# Side chains at the interface of a minibinder and a putative pre-16S rRNA nuclease

The target is a putative pre-16S rRNA nuclease from Alphaproteobacteria.

Target sequence: MIYKEINQALNNETFTNRLIGLDLGTKTIGVSMSDSSRIIASTFETIKRKKTKLDIERILEICHEFKISGIVLGYPINMNFTEGPRSQSTMSFAKLLELRTCIPIILWDERLSTSAAEKVLISADLSRKKRKDVIDKLAATYILQGILDRISNIKK

Starting binder sequence: GALAVKRGLFRALRYASPAERRQFSNFVNNMYRAGLAFIAESDDPDETEEEKDATARAFLRLALAYIRRYFRRSNPRVVRELDRLARQ

In silico complex, binder last:
Amino acid sequence: MIYKEINQALNNETFTNRLIGLDLGTKTIGVSMSDSSRIIASTFETIKRKKTKLDIERILEICHEFKISGIVLGYPINMNFTEGPRSQSTMSFAKLLELRTCIPIILWDERLSTSAAEKVLISADLSRKKRKDVIDKLAATYILQGILDRISNIKK
Amino acid sequence: GALAVKRGLFRALRYASPAERRQFSNFVNNMYRAGLAFIAESDDPDETEEEKDATARAFLRLALAYIRRYFRRSNPRVVRELDRLARQ
């Protein structure tokens, strides 16, 4: 099941435990993981993309090992709130993932672009390699932490 | 320093709703902690304290960029305060 609204995902009885966050890149997939209480996100792994089937198999291996109850997928929306090519690619990945798991998939609005992040890190005088490492490791954590904070606020 | 940037972010968030303020204060704290963890993970013996501080500030500036984008159309006062902070 693919959810675009977190409130609908929260009605799913299986959505009760640890989550992962995914940031789909062209060459890598950033993976973040929550604690079991779904309060704090942290970086977990960077998957080097191969074929989509193999990429999905690695994601599902992680899901099985850590008993993941929800997969949060960063969903890039253009600044004018329309869907673009990256949104369509992300939806296609989500549908392929849905064919292979019953774990809830949640699309979460990502508004920080790699280009914008790089400009910030250049102004912070980080080396090119360090900038790439920071961007690659943070994007998935950004996505996951955002939805964890939203879930926390809803439950209050 | 990084703590000054963090305090500036909290000041800007005073113009957000109480719920948004709580949400984004948590986000800012988590980004700061992620920066500290990244610094510790790198374990570069040649890295100076100023370089470590610059890295921590970079993580907080990424949080600034995200928050600015979130409020861009909904809360111009927060955006103005964030822009003022970014120029410092």
């Amino acid at each position: 099941m693919i959810y675009k609204e977190i409130n609908q995902a929260l009605n799913n009885e299986t959505f009760t435990n640890r989550l992962i966050g995914l940031d789909l890149g062209t060459k890598t997939i950033g993976v973040s993981m929550s604690d079991s209480s779904r309060i704090i996100a942290s970086t977990f792994e960077t998957i080097k993309r191969k074929k989509t089937k193999l990429d999905i198999e690695r994601i599902l291996e992680i899901c099985h090992e850590f008993k993941i109850s929800g997969i949060v997928l960063g969903y890039p929306i253009n600044m004018n709130f329309t869907e673009g090519p990256r949104s369509q690619s992300t939806m296609s990945f989500a549908k392929l993932l849905e064919l292979r798991t019953c774990i809830p998939i949640i699309l979460w609005d990502e508004r920080l672009s790699t280009s914008a992040a790089e400009k910030v890190l250049i102004s912070a005088d980080l080396s090119r390699k360090k900038r790439k490492d920071v961007i690659d490791k943070l994007a998935a954590t950004y996505i996951l932490q955002g939805i964890l904070d939203r879930i926390s606020n809803i439950k209050k | 320093g990084a703590l000054a940037v963090k305090r500036g972010l909290f000041r800007a968030l005073r113009y957000a709703s109480p719920a948004e303020r709580r949400q984004f204060s948590n986000f800012v704290n988590n980004m700061y902690r992620a920066g500290l963890a990244f610094i510790a993970e790198s374990d570069d013996p040649d890295e100076t304290e100023e370089e470590k501080d610059a890295t921590a500030r970079a993580f907080l500036r990424l949080a600034l960029a995200y928050i600015r984008r979130y409020f861009r159309r909904s809360n111009p006062r927060v955006v103005r305060e964030l822009d003022r902070l970014a120029r410092q």

All structures here, and all verdicts on whether a mutation strengthens, weakens or preserves binding, are computed rather than measured.

## Binder helices 2 and 3

The first step pairs Phe38Val in binder helix 2 with Arg69Tyr in helix 3, and is a predicted loss for binding. In the starting design, Phe38 rests against Lys130, Asp133 and Val134 on a target helix, while Arg69 lies against target Leu112. The variant cannot be placed reliably on the target. Valine may be too short to cover the same surface as the ring, but either mutation could be responsible. The starting design stays.

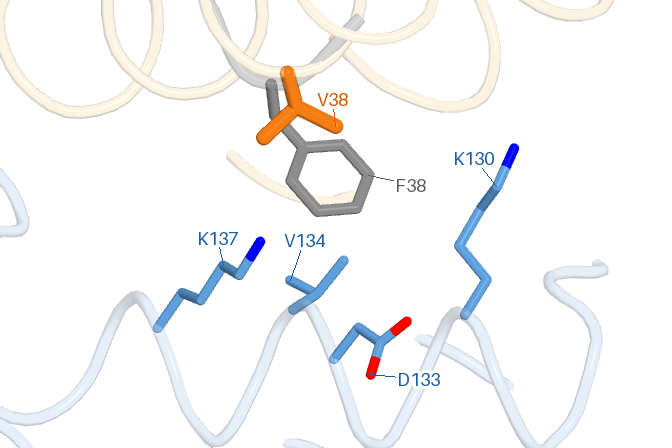
Phe38Val, with the variant overlaid on the earlier pose, showing the old side chain in gray, the new one in orange, and target Lys130, Asp133, Val134 and Lys137 in blue. Only one of the repeated predictions is pictured each time, with dashes for its possible hydrogen bonds; the text counts only contacts that most of the models share.

Ala34Val with Arg69Lys probably makes a far better binder, according to the prediction. Ala34 in helix 2 has no consistent partner, whereas valine reaches target Thr43, on a strand, and Lys137, on a helix. Lys69 gives up target Leu112 and only grazes Asp149, and binder Asn30 gains a hydrogen bond to the backbone of target Thr43. Valine plausibly fills a gap between strand and helix, though the credit cannot be divided between the mutations. Both are carried forward.

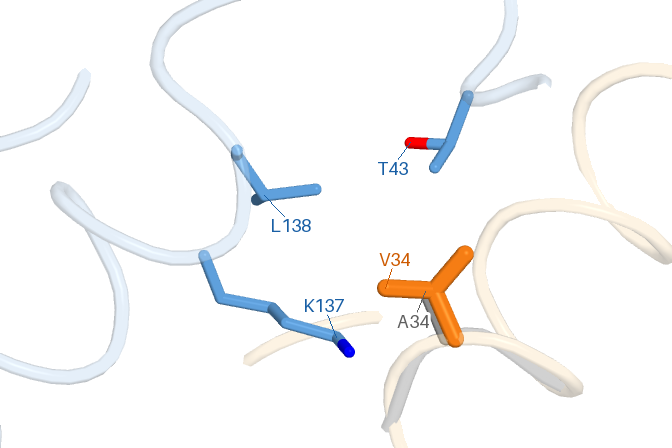
Ala34Val, with the old binder overlaid on the new pose, beside target Thr43, Lys137 and Leu138.

Put simply, Phe59His with Tyr70Leu is expected to make the binder stick much less tightly. In the best design so far, both helix 3 residues meet hydrophobic target side chains: Phe59 sits on Val134 and Leu138, and Tyr70 on Ile39. The variant has no dependable bound position. Burying a polar histidine may be costly, as may losing the tyrosine ring. Neither mutation is kept.

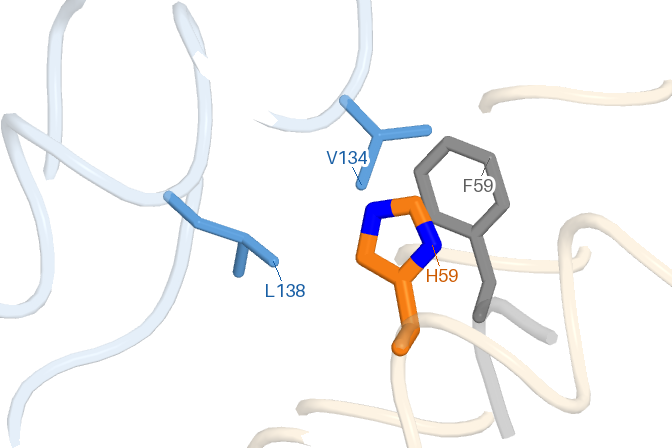
Phe59His beside target Val134 and Leu138.

## Around target Lys130

Within the binder, Glu47Asp sharply decreases predicted affinity. Glu47 reaches from a loop to form a salt bridge with target Lys130, and with aspartate the binder's placement becomes uncertain. Aspartate keeps the negative charge but is one methylene shorter, which suggests that the charge must also be delivered to a particular spot. Glu47 stays.

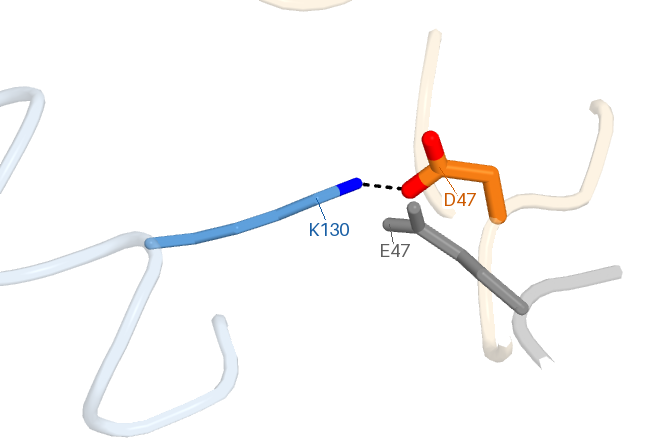
Glu47Asp beside target Lys130.

Thr55Asn appears strongly detrimental to modelled binding. Thr55, in binder helix 3, forms a hydrogen bond with the same target Lys130. Asparagine can also accept a hydrogen bond, yet no convincing complex emerges. Its longer, flat amide may not fit where threonine's compact hydroxyl does, and the mutation is dropped.

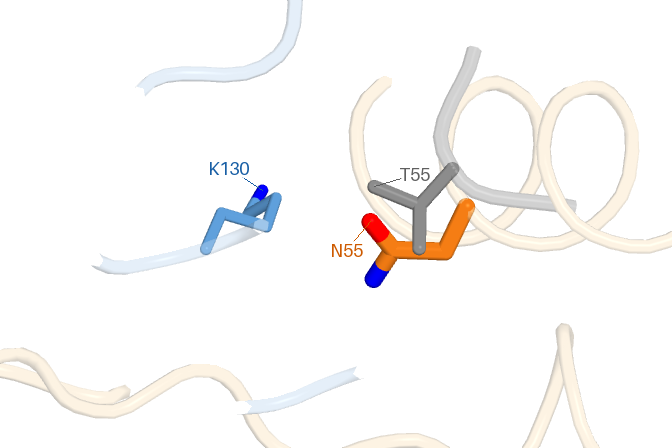
Thr55Asn, with the variant overlaid on the earlier pose, near target Lys130.

## Along binder helix 3

Leu62Met is a large predicted loss for binding. Binder Leu62 nestles against Ala117, Val120 and Leu121, a nonpolar patch on a target helix. The methionine variant yields no trustworthy contacts to compare. Since both side chains are hydrophobic, the likely difference is shape: branched leucine may match this patch better than a flexible, unbranched chain. Leu62 is retained.

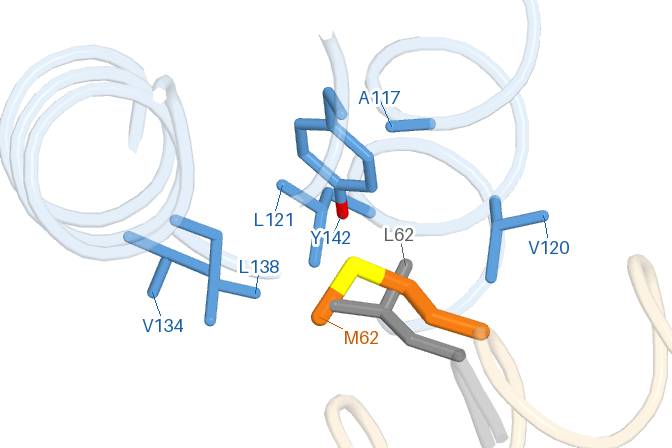
Leu62Met among target Ala117, Val120, Leu121, Val134, Leu138 and Tyr142.

The prediction marks Lys69His as probably a far worse binder. Binder Lys69 only brushes target Asp149 at this stage, so the contacts do little to explain why the variant lacks a well-defined placement. Histidine is shorter and mostly uncharged at neutral pH, and might forfeit an attraction to the aspartate. Lysine stays.

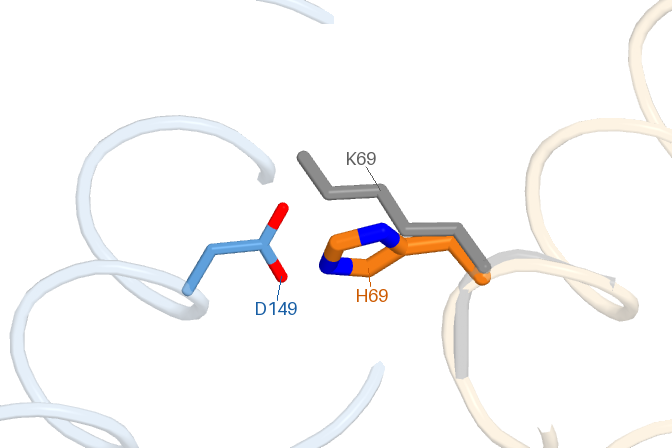
Lys69His, with the variant overlaid on the earlier pose, near target Asp149.

In plain terms, Ala54Lys is predicted to make the binder hold the target more tightly. Binder Ala54 makes no lasting contact. Lysine extends to a target loop, where it forms a salt bridge with Asp125, donates a hydrogen bond to that residue's backbone and lies against Leu126. The benefit may come from reaching the loop at all, since this step does not separate length from charge. Lys54 joins the best design so far.

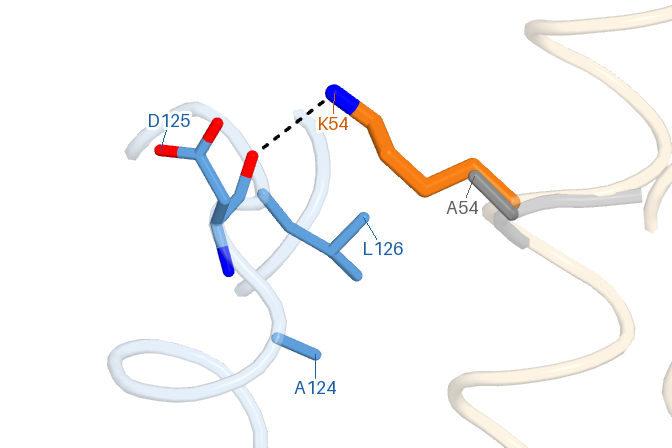
Ala54Lys beside target Ala124, Asp125 and Leu126.

## The target's helical face and neighbouring loops

The binder's Phe38Asn mutation greatly lowers its computed affinity. In the best design so far, the ring spans target Lys130, Asp133, Val134 and Lys137. Although most of these are charged, their carbon segments offer a nonpolar surface alongside the valine. A small, polar asparagine presumably covers that surface poorly. The variant settles into no reliable arrangement and is set aside.

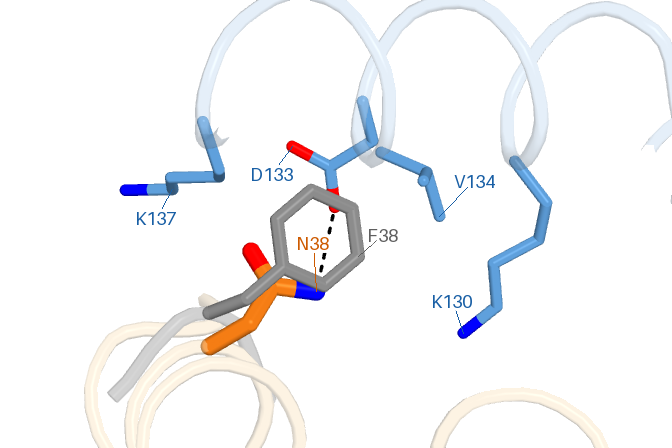
Phe38Asn beside target Lys130, Asp133, Val134 and Lys137.

Phe24Trp with Lys69Asn looks very harmful to predicted binding. At position 24 in binder helix 2, either ring rests on target Ile40. Lys69 by now forms a salt bridge with target Asp149, which the neutral asparagine hardly reaches. Hydrogen bonds also disappear from binder Asn30 and Lys54 to the target backbone, and from binder Tyr66 to target Gln145, while Tyr66 picks up contact with target Tyr142. The lost salt bridge is a plausible cause, but the bulkier tryptophan may contribute. Neither mutation is kept.

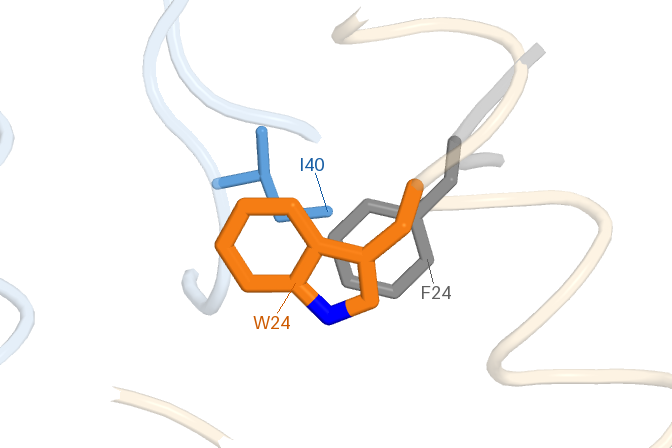
Phe24Trp beside target Ile40.

Phe38Trp is a major loss for computed binding. The binder's phenylalanine packing on target Lys130, Asp133, Val134 and Lys137 gives way to an uncertain complex. Being aromatic is apparently not enough here, and the larger indole may not fit the available space. Phe38 remains.

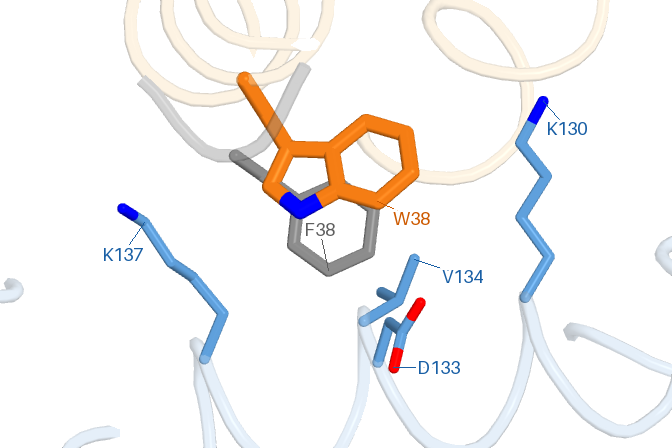
Phe38Trp beside target Lys130, Asp133, Val134 and Lys137.

Arg61Leu is computed to be a probable improvement. Arg61, in binder helix 3, forms hydrogen bonds with the side chain and backbone of target Ser123 and leans on Ala124. Leucine only skims target Val120 and Ala124, and binder Lys54 loses its packing against target Leu126. The contacts therefore do not explain the gain. One possibility is that arginine's hydrogen bonds fail to repay the cost of restraining it and stripping away its water. Leu61 is carried forward.

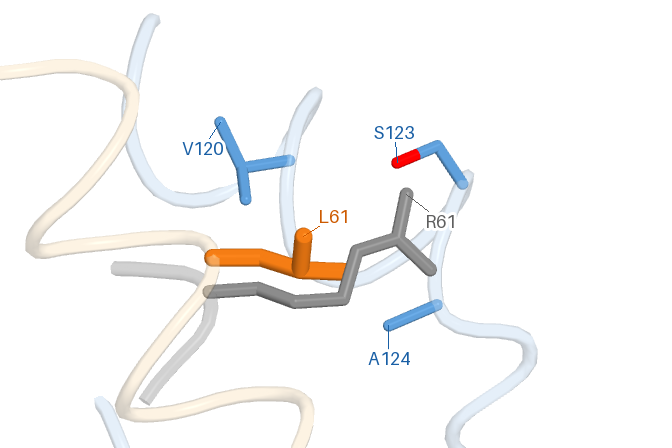
Arg61Leu beside target Val120, Ser123 and Ala124.

Put simply, Phe38Arg is predicted to loosen the binder's grip greatly. The ring that covers target Val134 and its neighbours is gone, and no clear binding position remains. Arginine would bring a positive charge close to target Lys130 and Lys137, so repulsion may add to the loss of packing. The best design so far is unchanged.

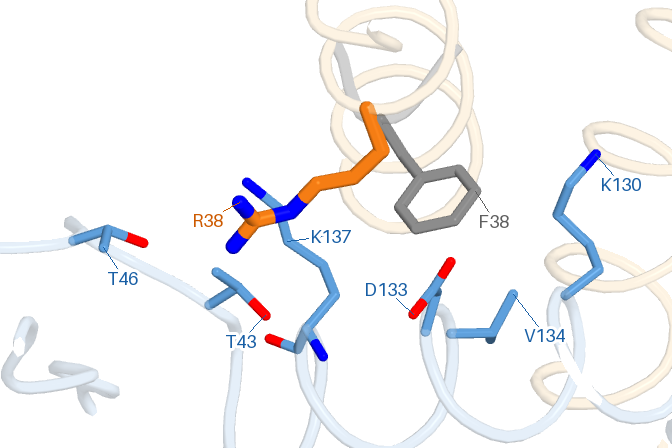
Phe38Arg, with the variant overlaid on the earlier pose, among target Thr43, Thr46, Lys130, Asp133, Val134 and Lys137.

Within the binder, Phe38Ile steeply reduces expected affinity. Isoleucine still touches target Val134 and Lys137 but no longer reaches Lys130 or Asp133, and binder Lys54 loses its hydrogen bond to the backbone of target Asp125. Taken with the other replacements, this suggests that the site needs the size and flat shape of a phenyl ring as well as its hydrophobicity. Phe38 stays.

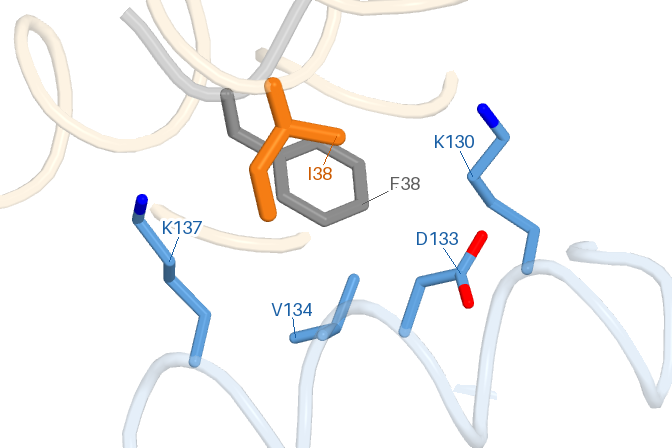
Phe38Ile beside target Lys130, Asp133, Val134 and Lys137.

## From target Val120 to Leu126

Lys54Met appears inconsequential for predicted binding. Methionine keeps the binder's packing against target Asp125 but forms neither the salt bridge nor the backbone hydrogen bond. The advantage over alanine therefore seems to need no charge, and a long side chain lying against the loop may suffice. Exposed salt bridges often add little, because water competes for both partners. The best design so far keeps Lys54.

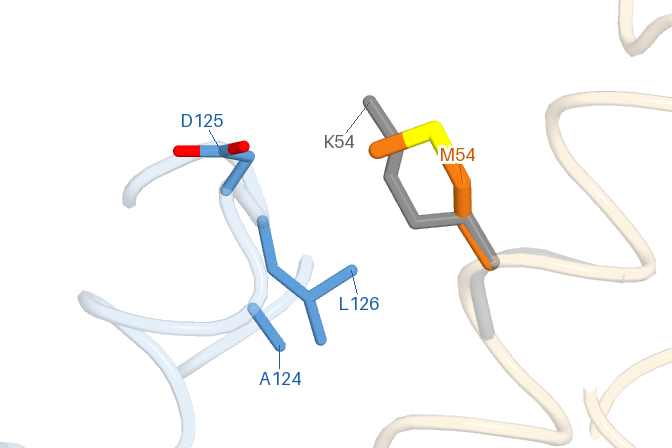
Lys54Met beside target Ala124, Asp125 and Leu126.

Phe24Asp with Leu61Phe is a heavy predicted loss. Asp24 lacks the ring's contact with target Ile40, while Phe61 grazes target Val120 and no longer meets Ala124. The binder also shifts: its Gln23, Lys54 and Tyr66 lose hydrogen bonds to target Asp35, Asp125 and Gln145 respectively, and Tyr66 comes against target Tyr142. A carboxylate is a poor partner for isoleucine, but extra bulk at position 61 could also drive the shift. Both mutations are dropped.

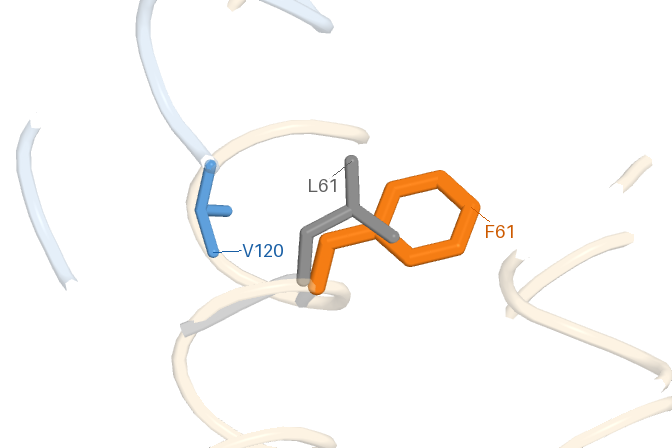
Leu61Phe, with the old binder overlaid on the new pose, beside target Val120.

Leu61Val probably gives a worse binder, by prediction. Valine sits against target Val120, whereas leucine makes only glancing contact with Val120 and Ala124, so the contacts offer no clear explanation. Valine branches next to the backbone and is less favorable in helices, which might unsettle binder helix 3. Leu61 is retained.

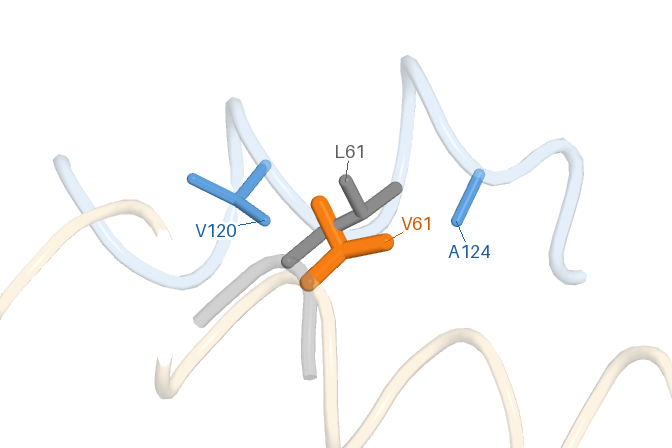
Leu61Val beside target Val120 and Ala124.

## The target loop around Ile39 and Ile40

In short, Gln23Leu is expected to make the binder stick more tightly. Gln23, in binder helix 2, forms a hydrogen bond with target Asp35 and touches Ile40. Leucine gives up that bond but lies across target Asp35, Ile39 and Ile40, and binder Tyr66 also gains contact with Ile40. Covering these isoleucines seems to be worth more than the polar interaction. Leu23 is kept.

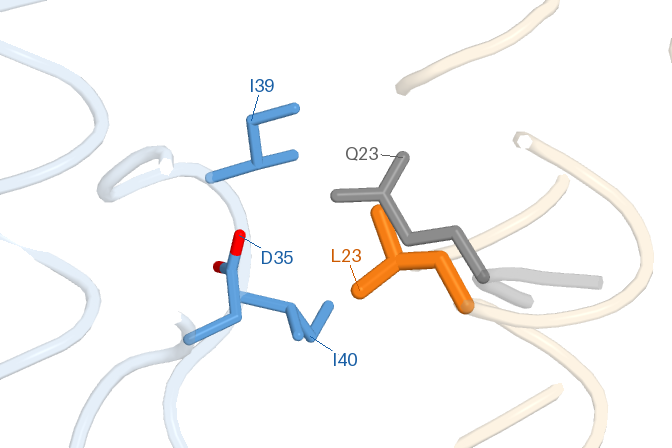
Gln23Leu beside target Asp35, Ile39 and Ile40.

## The whole interface

The best design overall carries Gln23Leu, Ala34Val, Ala54Lys, Arg61Leu and Arg69Lys. It is predicted to bind far better than the starting design, and its interface is modelled with confidence.

Final binder sequence: GALAVKRGLFRALRYASPAERRLFSNFVNNMYRVGLAFIAESDDPDETEEEKDKTARAFLLLALAYIRKYFRRSNPRVVRELDRLARQ

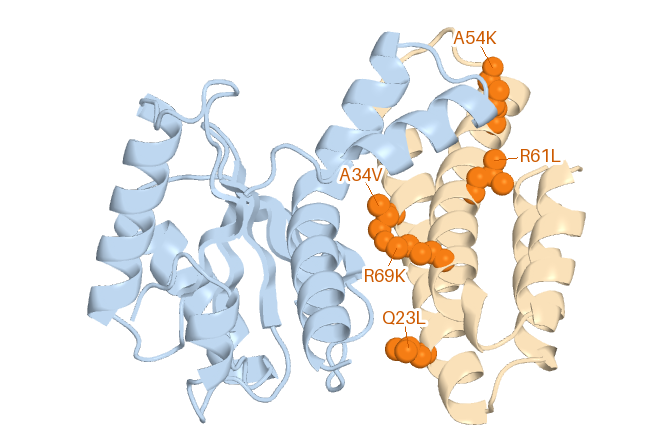
The whole final complex, with the target in pale blue, the binder in pale orange and the side chains that differ from the start as orange spheres.

The predictions favor a binder that covers the target's helices with closely fitted nonpolar side chains. Phenylalanine at binder position 38 spans the surface around target Val134, and leucine at 62 suits target Ala117, Val120 and Leu121. Binder Met31, Val34 and Phe59 extend this packing, although none is tested alone. The target's Ile39 and Ile40 loop also favors hydrophobic cover, supplied by leucine at binder position 23 alongside the rings at 24, 27, 66 and 70.

Among polar contacts, the predictions favor binder Glu47 and Thr55 facing target Lys130, and binder Lys69 facing target Asp149. Binder Asn30 and Tyr66 add hydrogen bonds in the model. Position 54 does about equally well with lysine or methionine reaching target Asp125, while position 61 favors leucine over arginine or valine despite its light contact.

The changes to avoid, on these predictions, are a smaller, larger or charged side chain at binder position 38, a shorter one at 47 or 69, an amide at 55 and methionine at 62. Several of these look conservative, but against this target, reach and shape appear to matter as much as chemical class.